The target is archaeal translation initiation factor 1A.

Target sequence: MKIRIPKEGEILGEVIGMMGGSRVQVKCSDGKERLCRIPGNIRRFIWVREGDVVVVEPWEIDGDRKGDVKWRYTKVQADWLRRKGYYKD

Starting nanobody, numbered sequentially along the chain: QLQLVESGGGLVQAGGSMRLSCAASGSSDGYADGWHRQAPGKQRELVAAINYDETRYDDSVKGRFTISRDNTKNTVYLQMNSLKVEDTAVYYCARINVGDPDYEYWGQGTQVTVSS

Predicted complex (target, then binder):
Amino acid sequence: MKIRIPKEGEILGEVIGMMGGSRVQVKCSDGKERLCRIPGNIRRFIWVREGDVVVVEPWEIDGDRKGDVKWRYTKVQADWLRRKGYYKD
Amino acid sequence: QLQLVESGGGLVQAGGSMRLSCAASGSSDGYADGWHRQAPGKQRELVAAINYDETRYDDSVKGRFTISRDNTKNTVYLQMNSLKVEDTAVYYCARINVGDPDYEYWGQGTQVTVSS
Repeated sequence: MKIRIPKEGEILGEVIGMMGGSRVQVKCSDGKERLCRIPGNIRRFIWVREGDVVVVEPWEIDGDRKGDVKWRYTKVQADWLRRKGYYKD
Repeated sequence: QLQLVESGGGLVQAGGSMRLSCAASGSSDGYADGWHRQAPGKQRELVAAINYDETRYDDSVKGRFTISRDNTKNTVYLQMNSLKVEDTAVYYCARINVGDPDYEYWGQGTQVTVSS
């Protein structure tokens, strides 16, 4: 099972709301909630739903409140990340 | 170089079934796969996606289409049942690298025509 490990500057979070317009609210592991956009390349392969664990790249400006979704984990992958200490929810 | 080749398209009566295949060259590990379609005059849309152990579907095909993957053959399938005229489109398989999602690969497409 190949699992994407978050890169430097990326953070994990759980989707807590669908906001329309390819945007989701994400509760991130640093305690911040971010309104995140889902870029076109992600949308072409990955539908994101409430409850999904996602990778977030906070924006350079307003990054405490805004970010981009960079990937979505399956439930099995998210459980693995928790067990290995990569994700604290 | 990764190549994707679709097959299985053609003409089918409404209510019928068809299975599309997407054979990939190279490694099967590290990718998420999807089937897209483009009907005349419309934008290309994702209809089914598979990532590791999860499948997801567009609402218009849910319950009728099934995506699956055979990693030993490096082949992705789309089983289409209860076909409707509105399913008429060119169907494309596509693949994205999990580790580097800026690298997308697309097949050339296969025509599916559903007649009433």

All structures and binding effects described here are computed, not measured.

The first candidate carries Gly30Ala in CDR1, where the glycine only grazes target Lys2. The mutation is predicted to be harmless but brings no gain, so the starting design remains the reference. Ala30 rests against target Met1 and Lys2, binder Asp102 gains a salt bridge to target Lys70, and binder Glu104 meets target Asn41. Added contacts evidently need not improve a design.

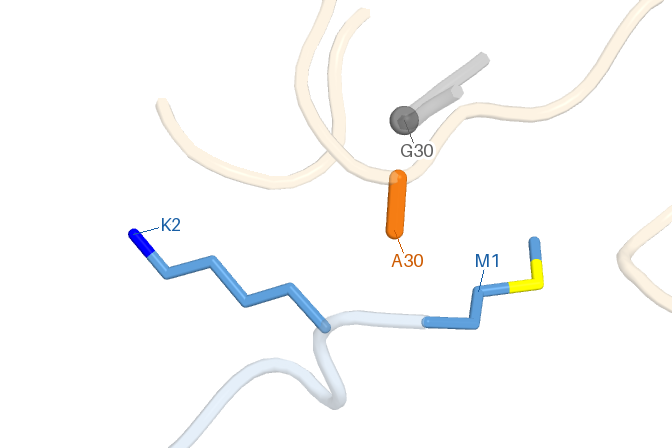
Gly30Ala beside target Met1 and Lys2, with the old residue in gray, the new one in orange and target residues in blue. These views use one predicted model apiece and draw its polar contacts as dashes; the text goes by what most predictions agree on, which may be fewer bonds.

Tyr52Val/Glu54Tyr alters CDR2. Tyr52 lies against target Met1 and Val76, while Glu54 forms a salt bridge with target Arg72, touches Thr74 and hydrogen-bonds to the Lys75 backbone. The candidate underperforms in silico. It cannot be placed reliably on the target; loss of the glutamate's polar bonds is a plausible cause, although the two mutations are not separated.

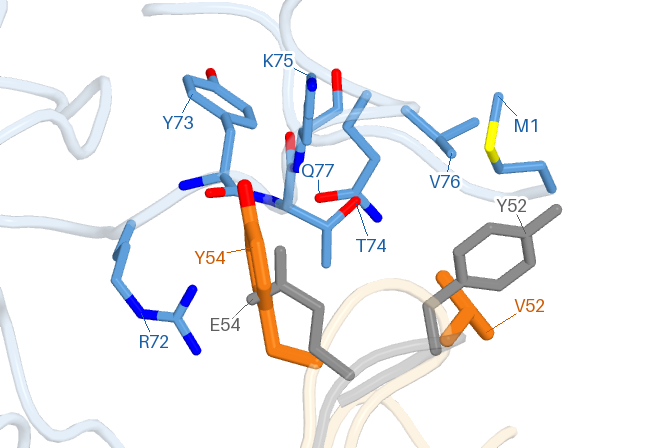
Tyr52Val/Glu54Tyr laid onto the reference pose, near target Met1, Arg72, Thr74, Lys75 and Val76.

In Gly34Gln/Arg56Ile, the CDR1 glycine has no steady contact. Arg56 in CDR2 lies against target Trp47, Arg49 and Arg72, hydrogen-bonds to the Trp47 backbone and pairs with target Asp52. The pair is expected to reduce affinity, and its binding mode is uncertain. Isoleucine would relieve repulsion from the target arginines, but that may not repay the lost bonds. Gln34 could also contribute.

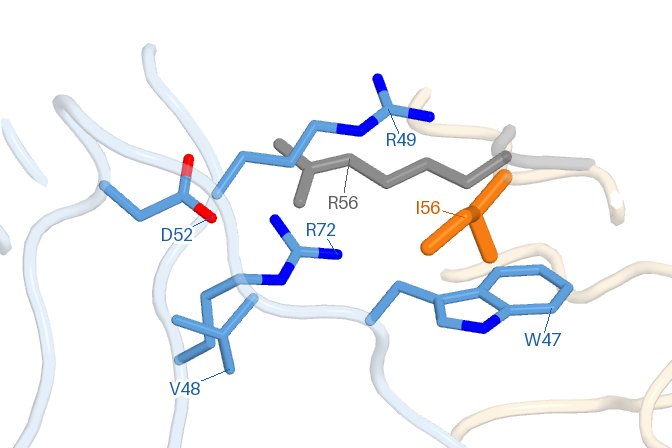
Arg56Ile laid onto the reference pose, near target Trp47, Arg49, Asp52 and Arg72.

Gly99Ala adds a methyl group to a CDR3 residue that brushes target Lys7. Predicted affinity is essentially unchanged, and glycine stays. Ala99 makes only glancing contact with target Lys2 and Arg4, probably burying too little surface to matter.

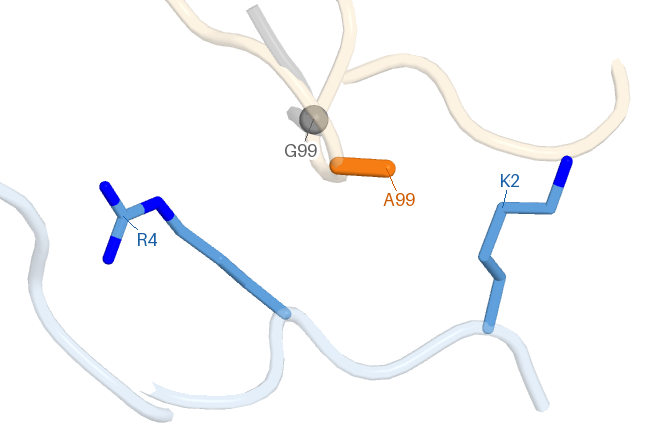
Gly99Ala with target Lys2 and Arg4.

Ala94Phe enlarges a CDR3 side chain that sits against target Phe45. This mutation is predicted to destabilize the complex. No dependable pose emerges, but a likely explanation is that the space beside the target ring accommodates a methyl group and not a second ring.

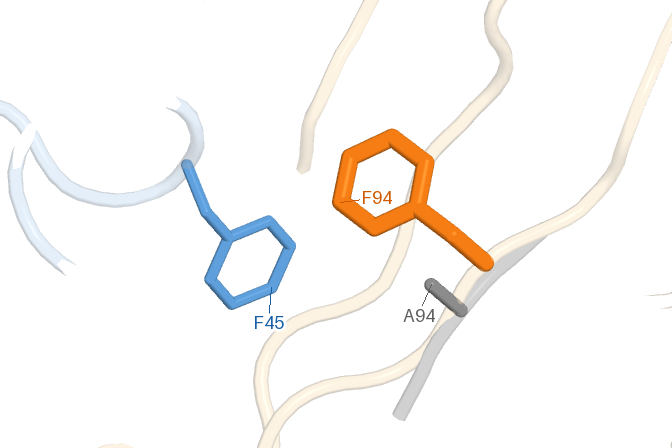
Ala94Phe with target Phe45.

Asp102Thr removes a charge from CDR3 at a position in faint contact with target Asn41. The candidate is level with the reference by the score and is not retained. Thr102 is similarly peripheral, which may explain the tolerance. Elsewhere, binder Pro101 gains contact with target Ile42, while binder Glu54 loses its hydrogen bond to target Lys75.

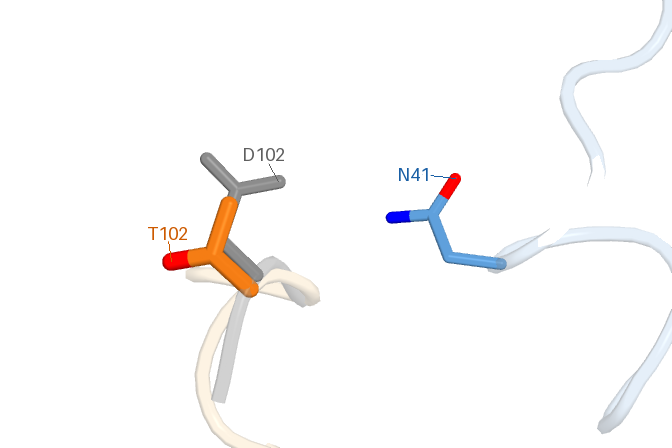
Asp102Thr with target Asn41.

Asp29Glu/Gly30Asp changes neighboring CDR1 residues that both skim target Lys2. Together the mutations are predicted to be harmful, and the candidate's position on the target is unresolved. Extra negative charge near a lysine might seem favorable, and the slight original contacts do not explain the loss.

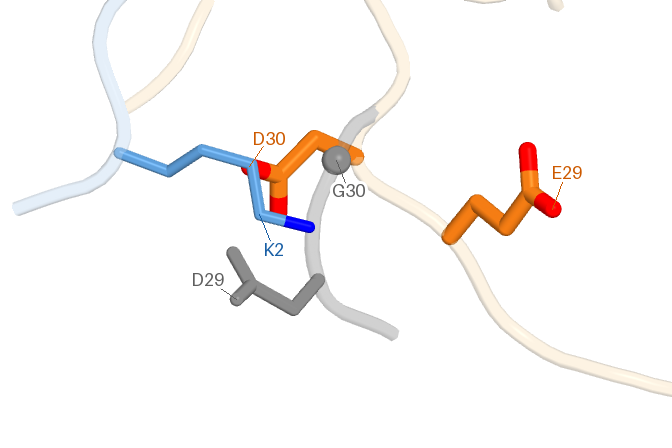
Asp29Glu/Gly30Asp with target Lys2.

Arg56Pro replaces only the CDR2 arginine that bonds to target Asp52 and the Trp47 backbone. The result is inferior by the score, with no well-defined pose. Proline can form neither of these side-chain bonds and also constrains the backbone. Since the isoleucine candidate lacks the same bonds, the arginine's reach and polar tip probably matter.

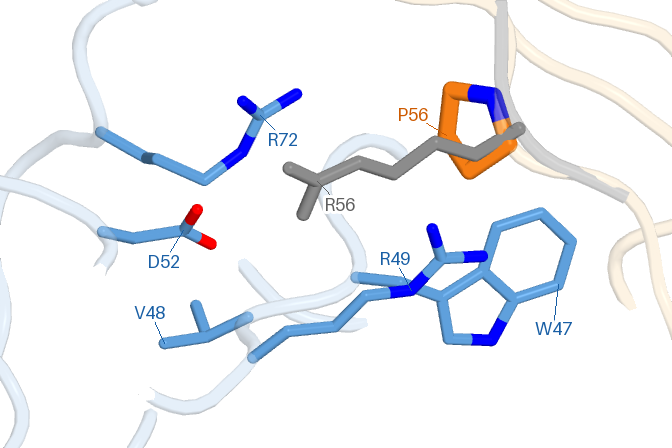
Arg56Pro laid onto the reference pose, near target Trp47, Arg49, Asp52 and Arg72.

Glu104Ser shortens a CDR3 residue that forms a salt bridge with target Arg44 and touches Phe45. It is predicted to be harmless, without displacing the reference. Ser104 keeps the Phe45 contact, and binder Asn51 now meets target Thr74. The salt bridge appears dispensable, as is common for ion pairs that compete with water.

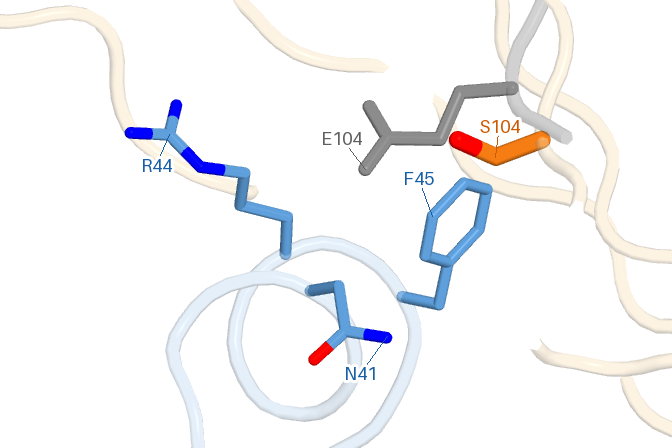
Glu104Ser with target Asn41, Arg44 and Phe45.

Asn51Leu exchanges a polar CDR2 side chain, loosely bordered by target Ile46, Trp71, Arg72 and Thr74, for a nonpolar one of similar size. The mutation is expected to enhance affinity, and this candidate becomes the reference. Leu51 fits against target Arg72 and Thr74, whose nonpolar portions probably suit leucine better than an amide. Binder Tyr52 also gains contact with target Gln77 and a hydrogen bond to the Lys2 backbone, and binder Trp106 reaches target Phe45.

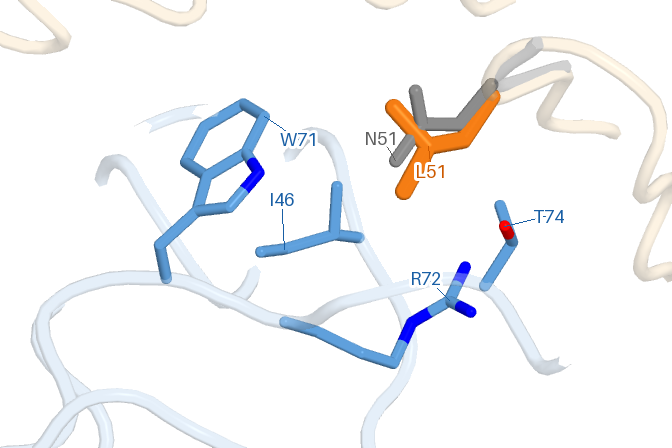
Asn51Leu with target Ile46, Trp71, Arg72 and Thr74.

Tyr52Gly/Gly99Leu spans CDR2 and CDR3. In the reference, Tyr52 contacts target Met1, Gln77 and the Lys2 backbone, while Gly99 scarcely reaches target Lys7. The candidate outperforms in silico, and both mutations are carried forward. Gly52 merely grazes target Thr74, and Leu99 lightly touches target Lys2, Ile3 and Arg4. These contacts do not explain the gain, and neither mutation can be credited alone.

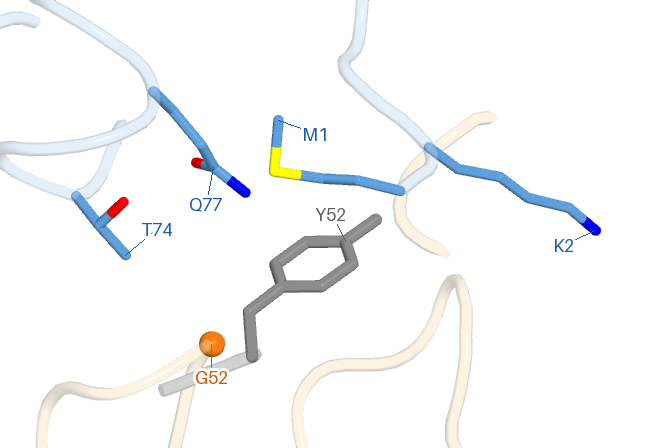
Tyr52Gly with target Met1, Lys2, Thr74 and Gln77.

Ala49Trp/Arg56Tyr puts aromatic rings at CDR2 positions that both lean on target Trp47, with Arg56 also bridging to target Asp52. A large reduction in affinity is expected, and no reliable arrangement is found. Tryptophan may crowd the target's ring while tyrosine forfeits the salt bridge, though their shares are unknown.

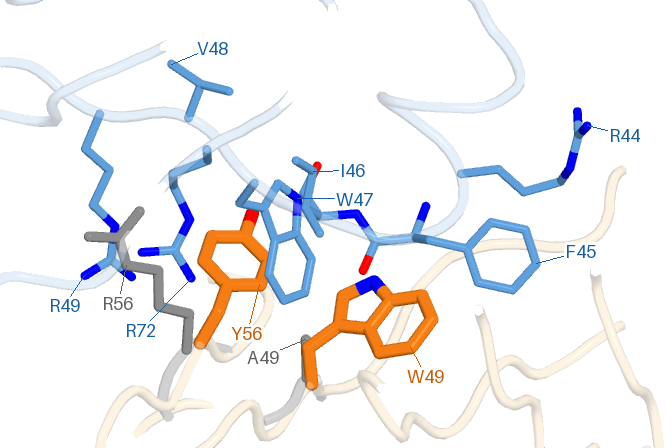
Ala49Trp/Arg56Tyr laid onto the reference pose, near target Phe45, Trp47, Arg49 and Arg72.

Pro101Leu changes a CDR3 residue that rests on target Trp71 in the reference. It is predicted to stabilize the complex greatly and joins the reference. Leu101 retains the Trp71 contact and binder Leu51 now shares it; binder Leu46 gains target Arg44, while binder Trp106 loses target Phe45. A longer side chain and a freer backbone may allow closer nonpolar packing around the tryptophan.

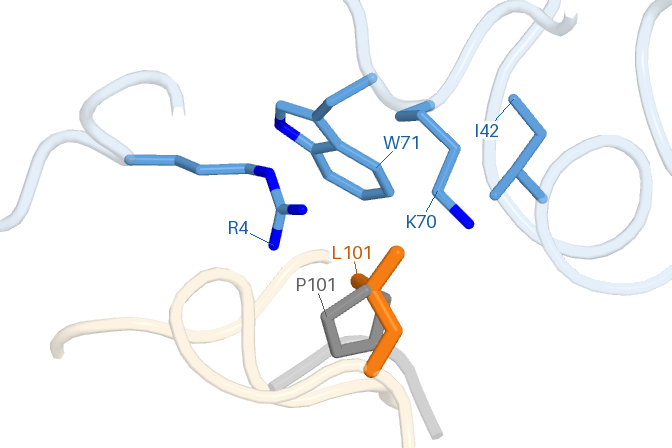
Pro101Leu with target Arg4, Ile42, Lys70 and Trp71.

Ile96Asp introduces a charge at a CDR3 position touching both target Phe45 and Trp71. This candidate is far inferior by the score. The nanobody adopts a different pose, in which Asp96 lies against target Trp80, forms a salt bridge with Lys84 and hydrogen-bonds to Tyr86. The cost of burying a carboxylate between aromatic rings probably disfavors the original arrangement.

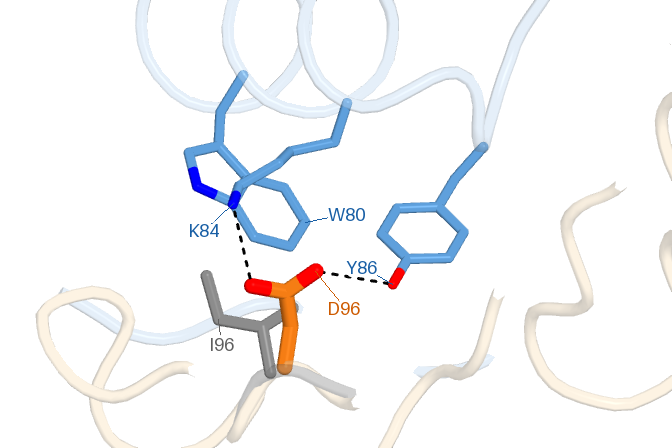
Ile96Asp with target Trp80, Lys84 and Tyr86, the reference binder laid onto the candidate's pose.

Asp29Glu, now on its own, lengthens a CDR1 side chain that has come to rest against target Lys2. No appreciable change in affinity is expected, and aspartate is kept. Glu29 preserves both charge and contact. This points toward Gly30Asp as the liability in the earlier pair, although the reference has since changed.

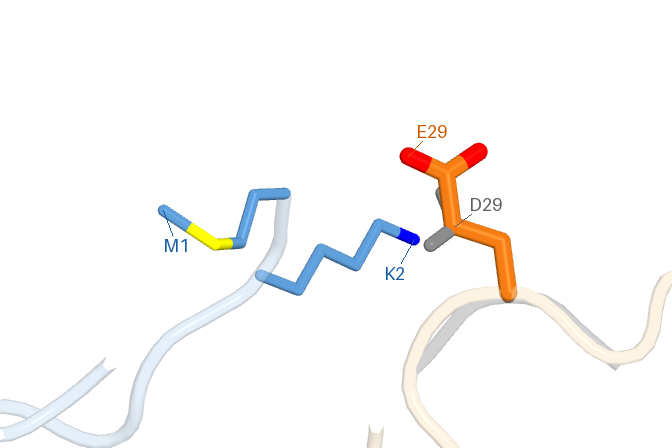
Asp29Glu with target Met1 and Lys2.

Leu51Asn restores the original CDR2 residue where leucine contacts target Trp71, Arg72 and Thr74. The reversion is predicted to be very harmful. Asn51 keeps only the Thr74 contact. Together with the forward mutation, this supports the inference that nonpolar packing here helps hold the interface together.

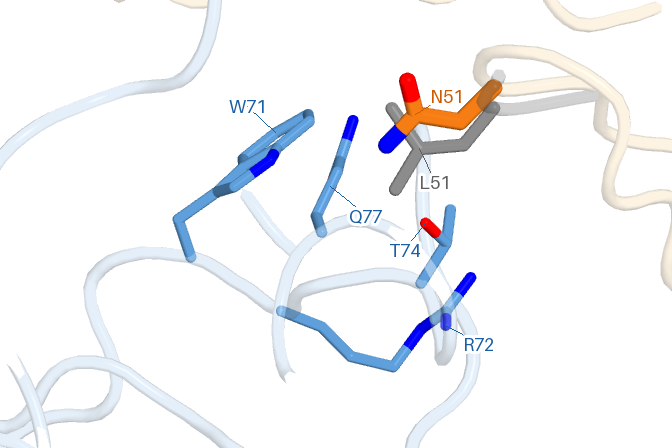
Leu51Asn with target Trp71, Arg72, Thr74 and Gln77.

Asp29Tyr/Arg95His replaces the CDR1 aspartate beside target Lys2 and a CDR3 arginine in marginal contact with target Phe45. The candidate underperforms severely in silico and has no trustworthy pose. The contacts offer little explanation; the acidic residue may matter, or Arg95 may support the shape of its own loop.

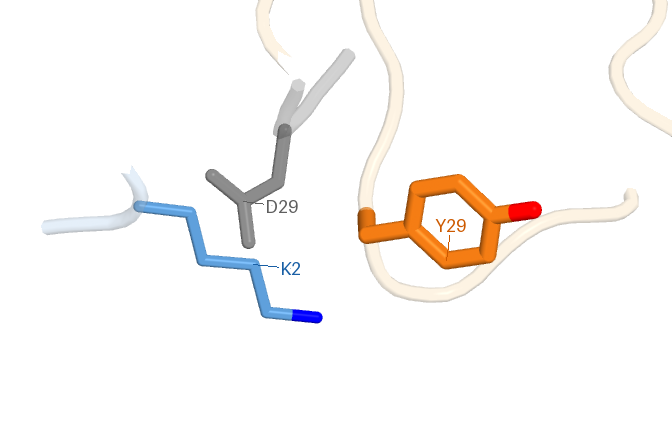
Asp29Tyr with target Lys2.

Ile96Leu substitutes an isomer for the CDR3 residue lying against target Phe45 and Trp71. The mutation is expected to reduce affinity and is not adopted. Leu96 still touches both rings, and binder Leu101 adds contact with target Arg4, so no lost partner accounts for the decline. With the aspartate result, this suggests a need for both nonpolar character and isoleucine's particular branching.

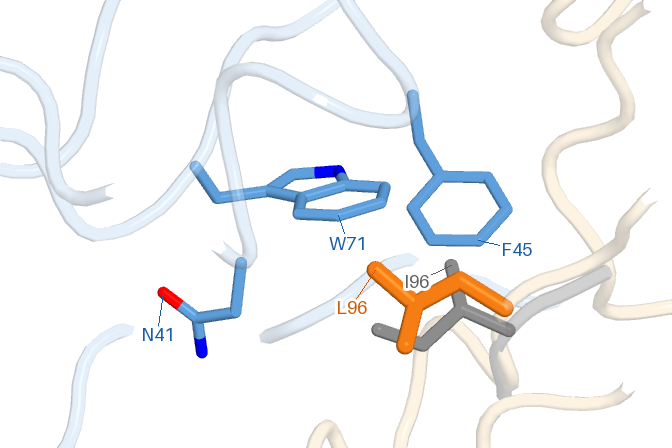
Ile96Leu with target Asn41, Phe45 and Trp71.

The best design overall carries Asn51Leu/Tyr52Gly/Gly99Leu/Pro101Leu and is far superior to the starting nanobody by the score.

Final sequence: QLQLVESGGGLVQAGGSMRLSCAASGSSDGYADGWHRQAPGKQRELVAAILGDETRYDDSVKGRFTISRDNTKNTVYLQMNSLKVEDTAVYYCARINVLDLDYEYWGQGTQVTVSS

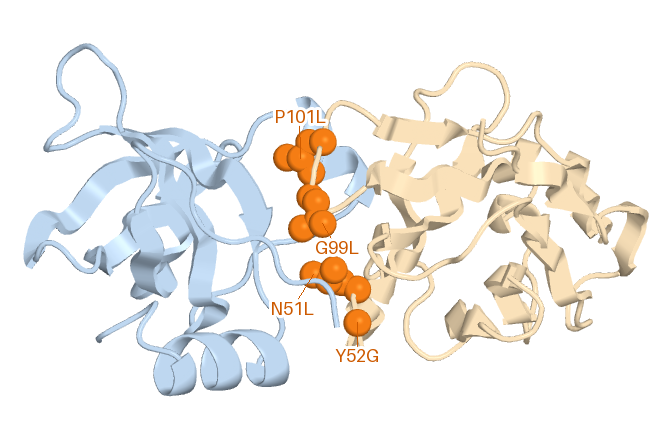
The whole final complex, with the target in pale blue, the binder in pale orange and side chains that differ from the start as orange spheres.

The predictions favor a binder that covers target Phe45, Trp47 and Trp71 with closely fitting nonpolar side chains. The clearest evidence is for leucine at binder positions 51 and 101, both against Trp71, isoleucine at 96 across Phe45 and Trp71, and a small residue at 94 beside Phe45. Binder Ala32, Leu46, Ala49 and Val98 complete this modelled surface but are not tested individually. Gly52 and Leu99 are favored as a pair.

Among the binder's polar residues, the predictions favor keeping Arg56, which reaches target Asp52 and the Trp47 backbone despite nearby positive charges. Binder Glu54, opposite target Arg72, may also be worth preserving, whereas binder positions 102 and 104 each tolerate a small uncharged replacement. The changes to avoid are charge or altered branching at 96, a return to asparagine at 51, loss of the arginine at 56, and aromatic bulk at 94 and possibly 49.